A tryptophan in the N-terminal strand of the target, a toxin from Azospirillum, marked the site studied here. Beside it lay a helical face with a patch of nonpolar side chains. The binder was a 118-residue nanobody.

Target sequence: MHCWDDAKNEANRAKHGIDFAAAVLVFEALTVEFEVADSLARYGEVRLNAFGTIADRLFLCVYTPRCGWRHIISLRRASKKEVQLYG

Starting nanobody: QVQLQESGGGLVQPGGSLRLSCAASGSSISGDYVGWYRQVPGKERELVATISSSGRTTFADSARGRFTISRGNAKNTVYLQMNNLKPEDTAVYYCWSIDVRSGLLATWGQGTQVTVSS

Structure prediction before any mutation:
Amino acid sequence: MHCWDDAKNEANRAKHGIDFAAAVLVFEALTVEFEVADSLARYGEVRLNAFGTIADRLFLCVYTPRCGWRHIISLRRASKKEVQLYG
Amino acid sequence: QVQLQESGGGLVQPGGSLRLSCAASGSSISGDYVGWYRQVPGKERELVATISSSGRTTFADSARGRFTISRGNAKNTVYLQMNNLKPEDTAVYYCWSIDVRSGLLATWGQGTQVTVSS
């Protein structure tokens, strides 16, 4: 279901104060999901933006799908602009 | 601050069963979102099962139908019952918890080894 690189999770904890384990909560209350623009060209892989609500706050999980699994790349609180667009 | 300790791992034959425990101290996890991840050395950490504060459960496809997750809130403990174990279940199993009201930093246990081999 969910997997990640431990070093990426450590970086996300340091930068955003959020553990990738919380990604399951984003998908429990998913609001909208769409492909990151030009992700295949930019990163060599398809990446998806997943917005979901945790405790009445909107969060963004960026991930790449891998054979029925979600490989978590980043997880952060949505910006004010993102809340207006997708909340 | 909550602290988590896993136990119940060990060596088991294919088809066997193990019950893992995640005992919490320092604060109650009855209101937390709690789960189990596993990791084979050199590979990424993978979700196994979760249980919400209200008791809703989720499972990875590889675990569905073989594993159950439950709470013993009076013992401040979460359990993972693993049945019909297969060699591909061999991994270190980590417990984690998140109190979503106070933040999204998870507390992780130190892990318990599960080895399934003949």

All structures and binding outcomes were computed predictions, and none was measured in the laboratory. Residues are numbered sequentially along each chain, not by an antibody scheme.

Initially, nanobody framework residues Tyr37, Glu44, Arg45 and Trp108 surrounded target Trp4, while CDR1 and CDR2 reached target Val24 and Glu28. CDR3 covered the target surface around Ile18, Ala21 and Ala22. Each trial made replacements in the parent, the best design up to that point.

## Trial 1: Y33N, W96F

Y33N with W96F appeared to improve predicted binding. In CDR1, Tyr33 had contacted target Val24 and Leu25 and hydrogen-bonded to Glu28, whereas Asn33 reached only Leu25. In CDR3, Phe96 met target Ala21 as tryptophan had. The thinner contacts did not explain the gain, although a smaller ring may have fitted better against Ala21. Both replacements were carried forward.

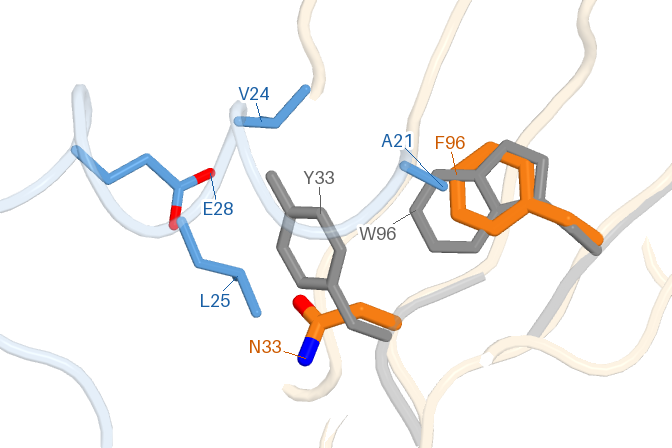
Y33N and W96F near target Ala21, Val24, Leu25 and Glu28, with old side chains gray, new ones orange and target residues blue. Only one of the repeated predictions is pictured each time, with dashes for its possible hydrogen bonds; the description keeps to bonds found in a majority of the models.

## Trial 2: T58S, L104E

With T58S and L104E, predicted binding weakened greatly, and the complex could not be modelled reliably. Thr58 in CDR2 had been peripheral. Leu104 in CDR3, however, had nestled among target Ile18, Ala22, Ile54 and Phe59, its backbone hydrogen-bonded to that of Asp19. Burying a carboxylate in this nonpolar pocket was the likelier cause. The parent was retained.

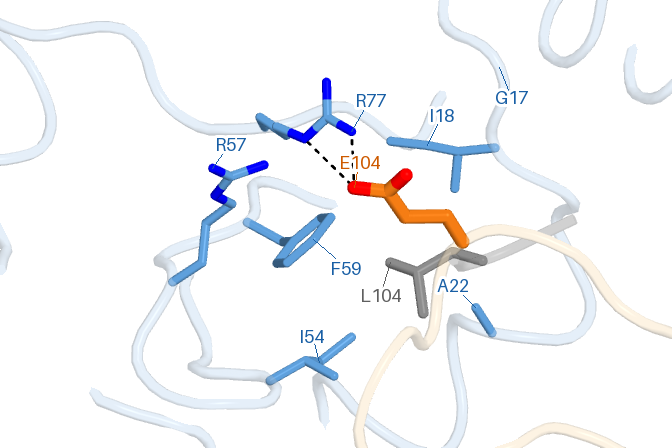
L104E with target Ile18, Ala22, Ile54 and Phe59.

## Trial 3: F59Y, L105F

Predicted affinity for the F59Y/L105F variant went down, so it was dropped. Nanobody position 59, in CDR2, only grazed target Met1 with either ring. Leu105 had lain along target Arg13, Gly17 and Ile18, but Phe105 kept only Arg13, and the hydrogen bond from the nanobody's Ala106 backbone to that arginine disappeared. A rigid ring may have fitted this edge poorly.

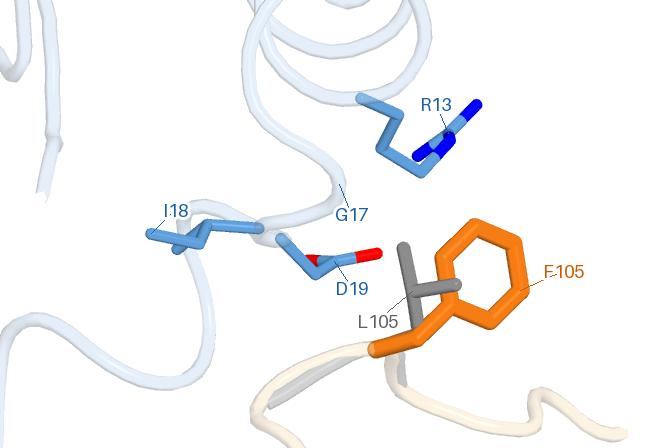
L105F beside target Arg13, Gly17, Ile18 and Asp19.

## Trial 4: F96D, I98V, L104Q

The main finding for F96D, I98V and L104Q was a much weaker predicted interaction, with no dependable binding geometry. In the parent, which was kept, these CDR3 residues covered target Ala21, Ala22 and the pocket. The variant introduced a charge, a shorter side chain and an amide against that nonpolar surface, and any of them could have contributed.

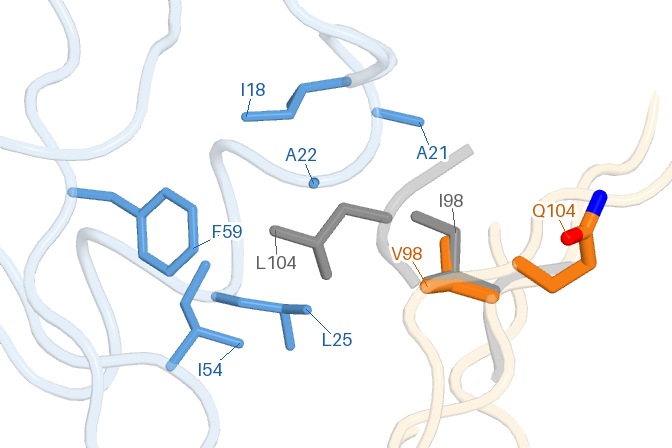
L104Q and I98V, laid onto the earlier design's pose, with target Ile18, Ala21, Ala22, Ile54 and Phe59.

## Trial 5: L104F, L105R

L104F with L105R appeared to impair predicted binding severely and was discarded. The two leucines had occupied the pocket and its edge, but the variant's placement was uncertain. Phenylalanine may have been the wrong shape for the pocket, and Arg105 may have been repelled by target Arg13.

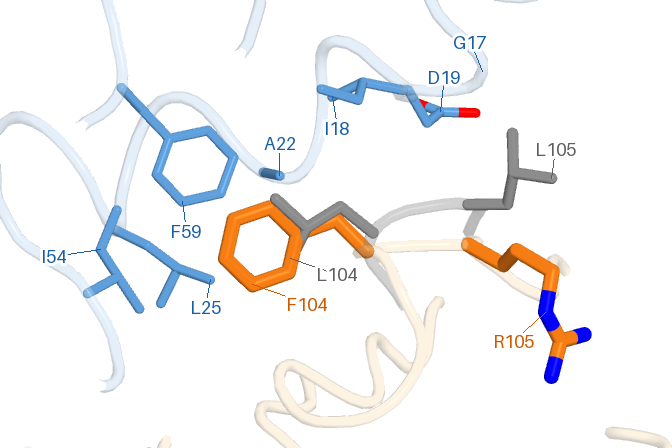
L104F and L105R near target Gly17, Ile18, Ala22, Ile54 and Phe59.

## Trial 6: T58Y, A106I

With T58Y and A106I, computed binding fell sharply and no reliable complex emerged. Thr58 had brushed target Met1, Val24 and Glu28. Ala106 had rested against target Asp19 while bonding to Arg13 through its backbone. Both replacements added bulk, which suggested crowding at one site or both. Neither was kept.

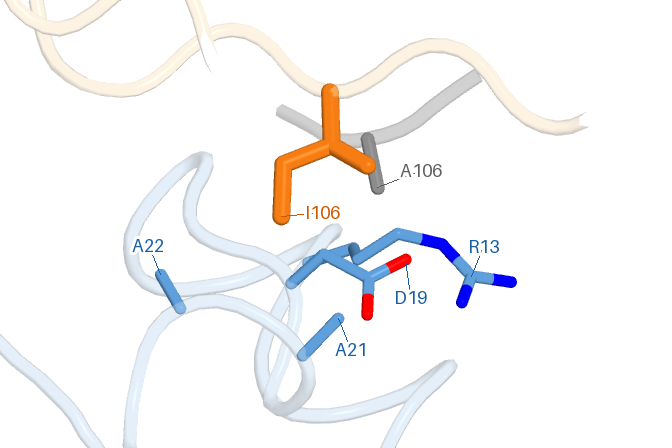
A106I near target Arg13, Asp19, Ala21 and Ala22.

## Trial 7: L104Q, A106Y

Predicted affinity for the L104Q/A106Y variant dropped steeply, leaving the parent in place. The new contacts could not be assigned with confidence. Glutamine would have brought a polar group into leucine's pocket, and tyrosine a large ring where alanine had met target Asp19. Either could have dislodged CDR3.

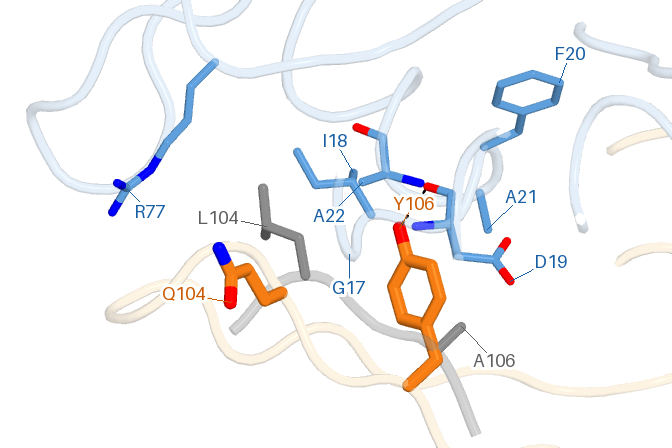
L104Q and A106Y near target Ile18, Asp19, Ala21 and Ala22.

## Trial 8: N33F, L105A

The notable effect of N33F with L105A was a stronger predicted interaction. Phe33 added target Val24 to the Leu25 contact of asparagine, and nanobody Tyr37 and Leu47 gained contacts with target Ala21 and Val24, respectively. Ala105 only skimmed target Gly17 and Asp19, giving up leucine's contacts, and the Ala106 bond to target Arg13 was lost.

Better nonpolar coverage of the helix, less bulk at the edge, or both may have been responsible. This variant became the parent.

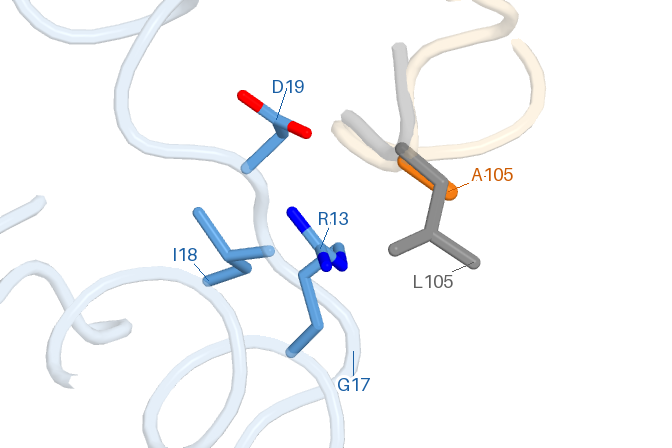
L105A beside target Arg13, Gly17, Ile18 and Asp19.

## Trial 9: T50V, L104M

T50V with L104M appeared to impair predicted binding greatly and was not adopted. Val50 in CDR2 pressed more closely on target Val24 than threonine had, and Met104 kept leucine's contacts while adding target Leu25. However, nanobody Arg45 lost its backbone hydrogen bond to target Trp4, and Leu47 no longer lay against target His2. The local gains may have come at the expense of the framework's seating.

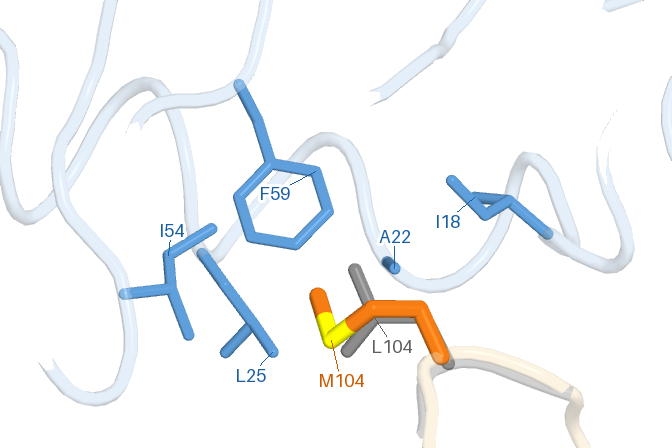
L104M among target Ile18, Ala22, Leu25, Ile54 and Phe59.

## Trial 10: I98F, V100P

With I98F and V100P, predicted binding held about steady. Phe98 kept isoleucine's contacts with target Ala21 and Ala22 and extended to Leu25. Pro100 also settled against Leu25, which valine had only brushed, while nanobody Tyr37 lost target Ala21. The added nonpolar contact brought no clear net benefit, and the parent stood.

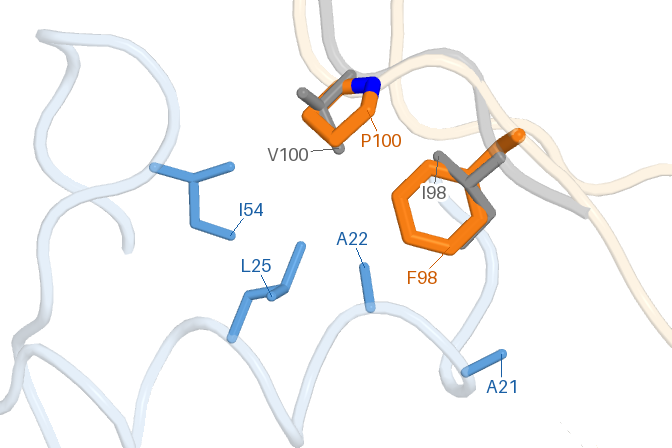
I98F and V100P with target Ala21, Ala22, Leu25 and Ile54.

## Trial 11: F96W, I98L

Predicted affinity for the F96W/I98L variant went down sharply, and it was set aside. Trp96 still met target Ala21, but Leu98 kept only Ala22 of isoleucine's partners, and nanobody Leu47 lost target Val24. These changes were modest for so large a decline, although a bigger ring beside a differently branched neighbor may have disturbed the fit.

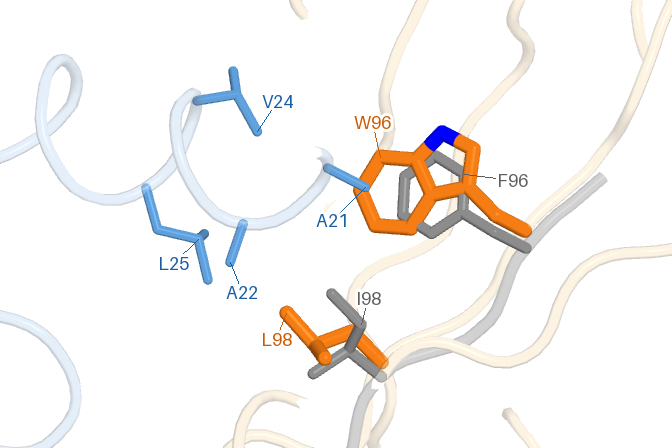
I98L and F96W with target Ala21, Ala22, Val24 and Leu25.

## Trial 12: T58H, L104W

The result for T58H with L104W was a far weaker predicted interaction and an unreliable model of the complex. Histidine replaced a threonine that made little contact, whereas tryptophan replaced the leucine between target Ile18, Ala22, Ile54 and Phe59. The indole was plausibly too large for that space. The parent was unchanged.

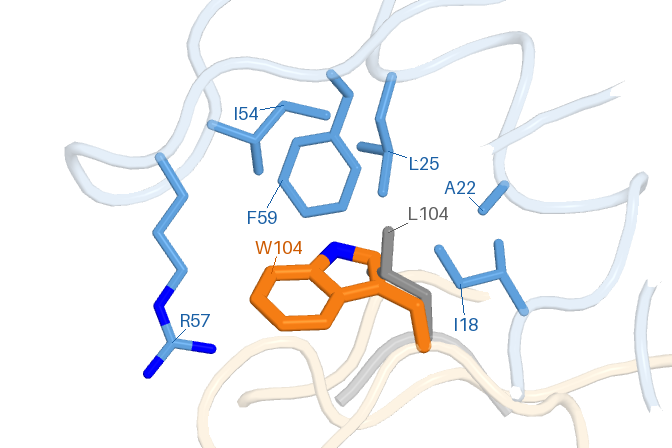
L104W among target Ile18, Ala22, Leu25, Ile54 and Phe59.

## Trial 13: F59I, L104Y, A106R

F59I, L104Y and A106R together appeared to impair predicted binding severely and were not kept. No trustworthy arrangement was obtained. Nanobody Phe59 had been marginal, so the larger residues in the pocket and beside target Asp19 were likelier causes. Any attraction between Arg106 and that aspartate evidently did not compensate.

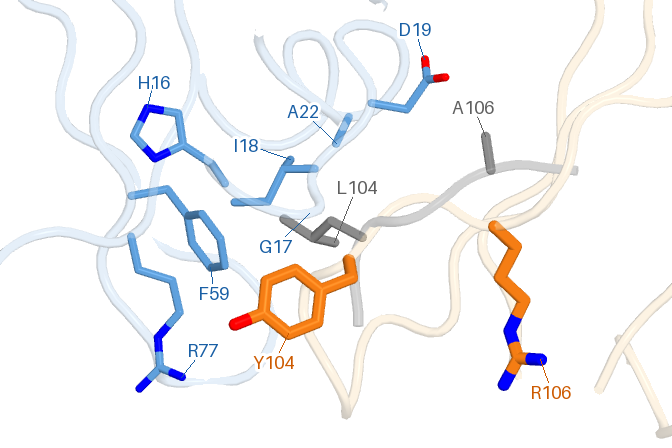
L104Y and A106R near target Ile18, Asp19, Ala22 and Phe59.

## Trial 14: F33V, F96W, A105L

With F33V, F96W and A105L, predicted binding weakened, and the parent was retained. Leu105 recovered target Arg13, Gly17 and Ile18, and Trp96 kept Ala21. Val33, however, no longer reached target Val24. Nanobody Thr50 gained that contact, but Leu47 lost it and Tyr37 lost target Ala21. Coverage of the helix may have mattered more than contact at the edge.

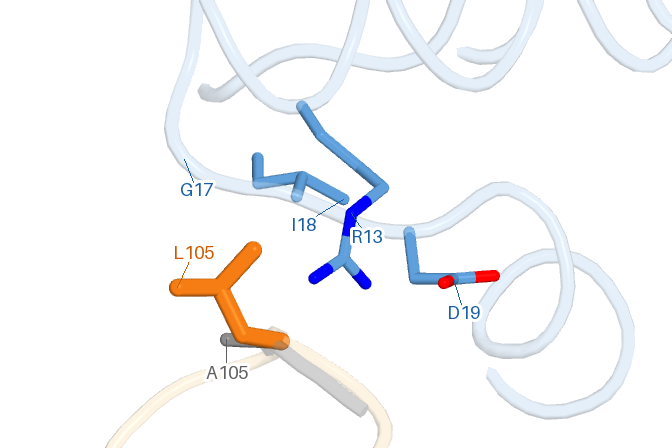
A105L beside target Arg13, Gly17, Ile18 and Asp19.

## Trial 15: F96S, I98F, V100P

Predicted affinity for the F96S/I98F/V100P variant went up. Ser96 largely withdrew from target Ala21, while Phe98 covered Ala21, Ala22 and Leu25, and Pro100 met Leu25. Nanobody Ala106 regained its backbone bond to target Arg13, although Leu47 lost target Val24 and Trp108 lost target Ala21.

The variant differed from that of trial 10 only by F96S, so serine made the difference in this background, perhaps by leaving room for the new ring at 98. All three replacements were carried forward.

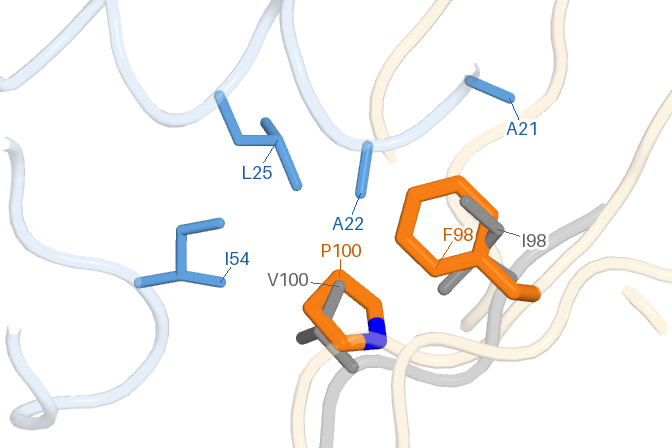
I98F and V100P with target Ala21, Ala22, Leu25 and Ile54.

## Trial 16: F33L, F59D

The finding for F33L with F59D was that the predicted interaction remained much the same. Leu33 kept target Leu25 but lost Val24, suggesting that the latter contact was dispensable here. Asp59 stayed at the fringe near target Met1, where a charge could presumably remain solvated. The parent was kept.

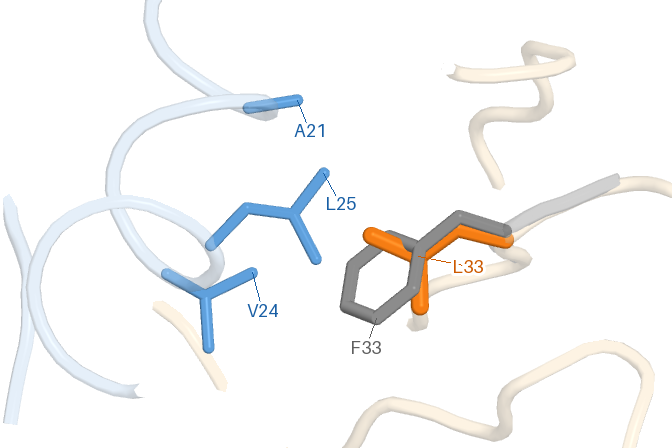
F33L near target Ala21, Val24 and Leu25.

## Trial 17: F33Y, F98I, A105L

F33Y, F98I and A105L appeared to impair predicted binding and were not adopted. Tyr33 restored the hydrogen bond to target Glu28, and Leu105 again lay along target Arg13, Gly17 and Ile18. Ile98 fell short of target Leu25, however, and Pro100 lost it too. Uncovering that leucine may have outweighed the recovered contacts.

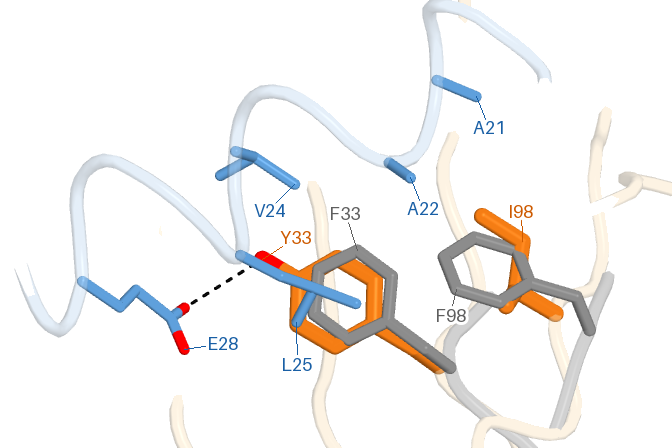
F33Y and F98I with target Ala21, Ala22, Val24, Leu25 and Glu28.

## Trial 18: F33D, F59Y, L104F

With F33D, F59Y and L104F, computed binding weakened greatly, and the variant was dropped. Asp33 gave up nearly all the ring's contact with the helix and brought a like charge near target Glu28. Tyr59 remained peripheral. Phe104 kept leucine's pocket contacts, but Pro100 lost target Leu25, so an unfavorable charge and a displaced CDR3 were both plausible causes.

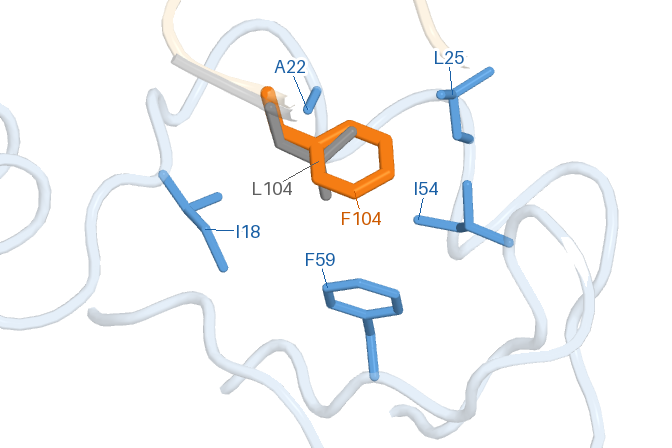
L104F among target Ile18, Ala22, Leu25, Ile54 and Phe59.

## Trial 19: T50V, R56A, L104Y

Predicted affinity for the T50V/R56A/L104Y variant fell steeply, and the parent stood. Val50, like threonine, only grazed target Val24, while Ala56 in CDR2 forfeited arginine's salt bridge to target Glu28. Tyr104 retained the pocket contacts, but Pro100 again parted from target Leu25. The lost charge pair and the bulkier pocket residue could each have contributed.

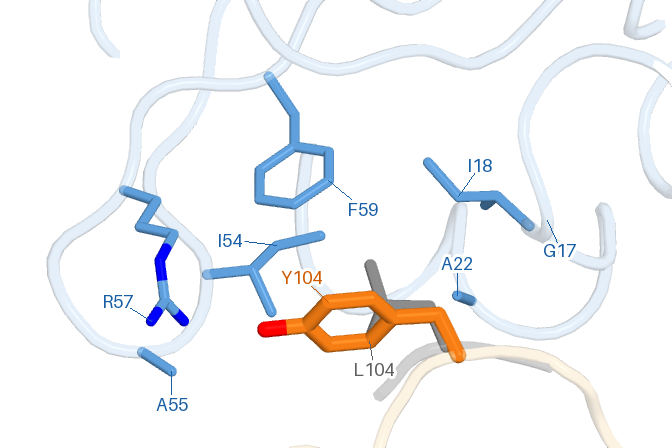
L104Y among target Ile18, Ala22, Ile54 and Phe59.

## Overall result

The best design came from trial 15 and differed from the start by Y33F, W96S, I98F, V100P and L105A. Its interface was modelled confidently, and its predicted binding was far better than that of the starting nanobody.

Final nanobody: QVQLQESGGGLVQPGGSLRLSCAASGSSISGDFVGWYRQVPGKERELVATISSSGRTTFADSARGRFTISRGNAKNTVYLQMNNLKPEDTAVYYCSSFDPRSGLAATWGQGTQVTVSS

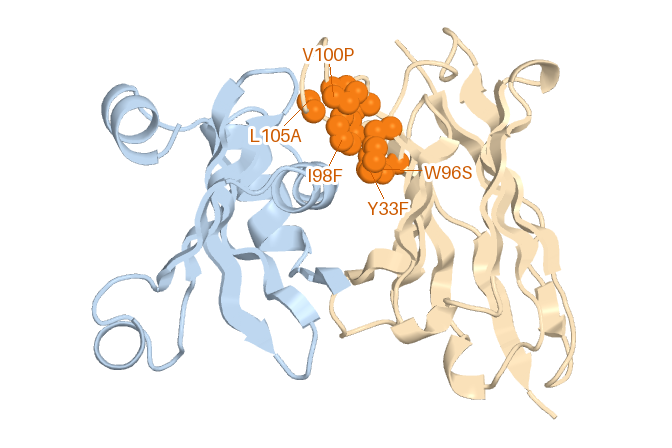
The whole final complex, with the target pale blue, the binder pale orange and side chains that differ from the start as orange spheres.

The predictions favored leucine at nanobody position 104, in the pocket formed by target Ile18, Ala22, Ile54 and Phe59. Every variant with a charged, polar, aromatic or methionine residue there fared far worse, although each carried other replacements. They also favored nonpolar coverage of target Ala21 through Leu25, using Phe98 and Pro100 with a small serine at 96, and phenylalanine or leucine at 33.

The best design preserved backbone bonds from nanobody Arg45 and Leu47 to target Trp4 and His2, and salt bridges from nanobody Glu44, Arg45 and Arg56 to target Arg66, Asp6 and Glu28, respectively. Of these positions, only 56 was varied. Alanine was favored at 105 and 106, while nanobody position 59 tolerated a charge. On this mostly combined evidence, the predictions argued against bulk at 104 through 106, tryptophan at 96, and acidic side chains facing the nonpolar patch.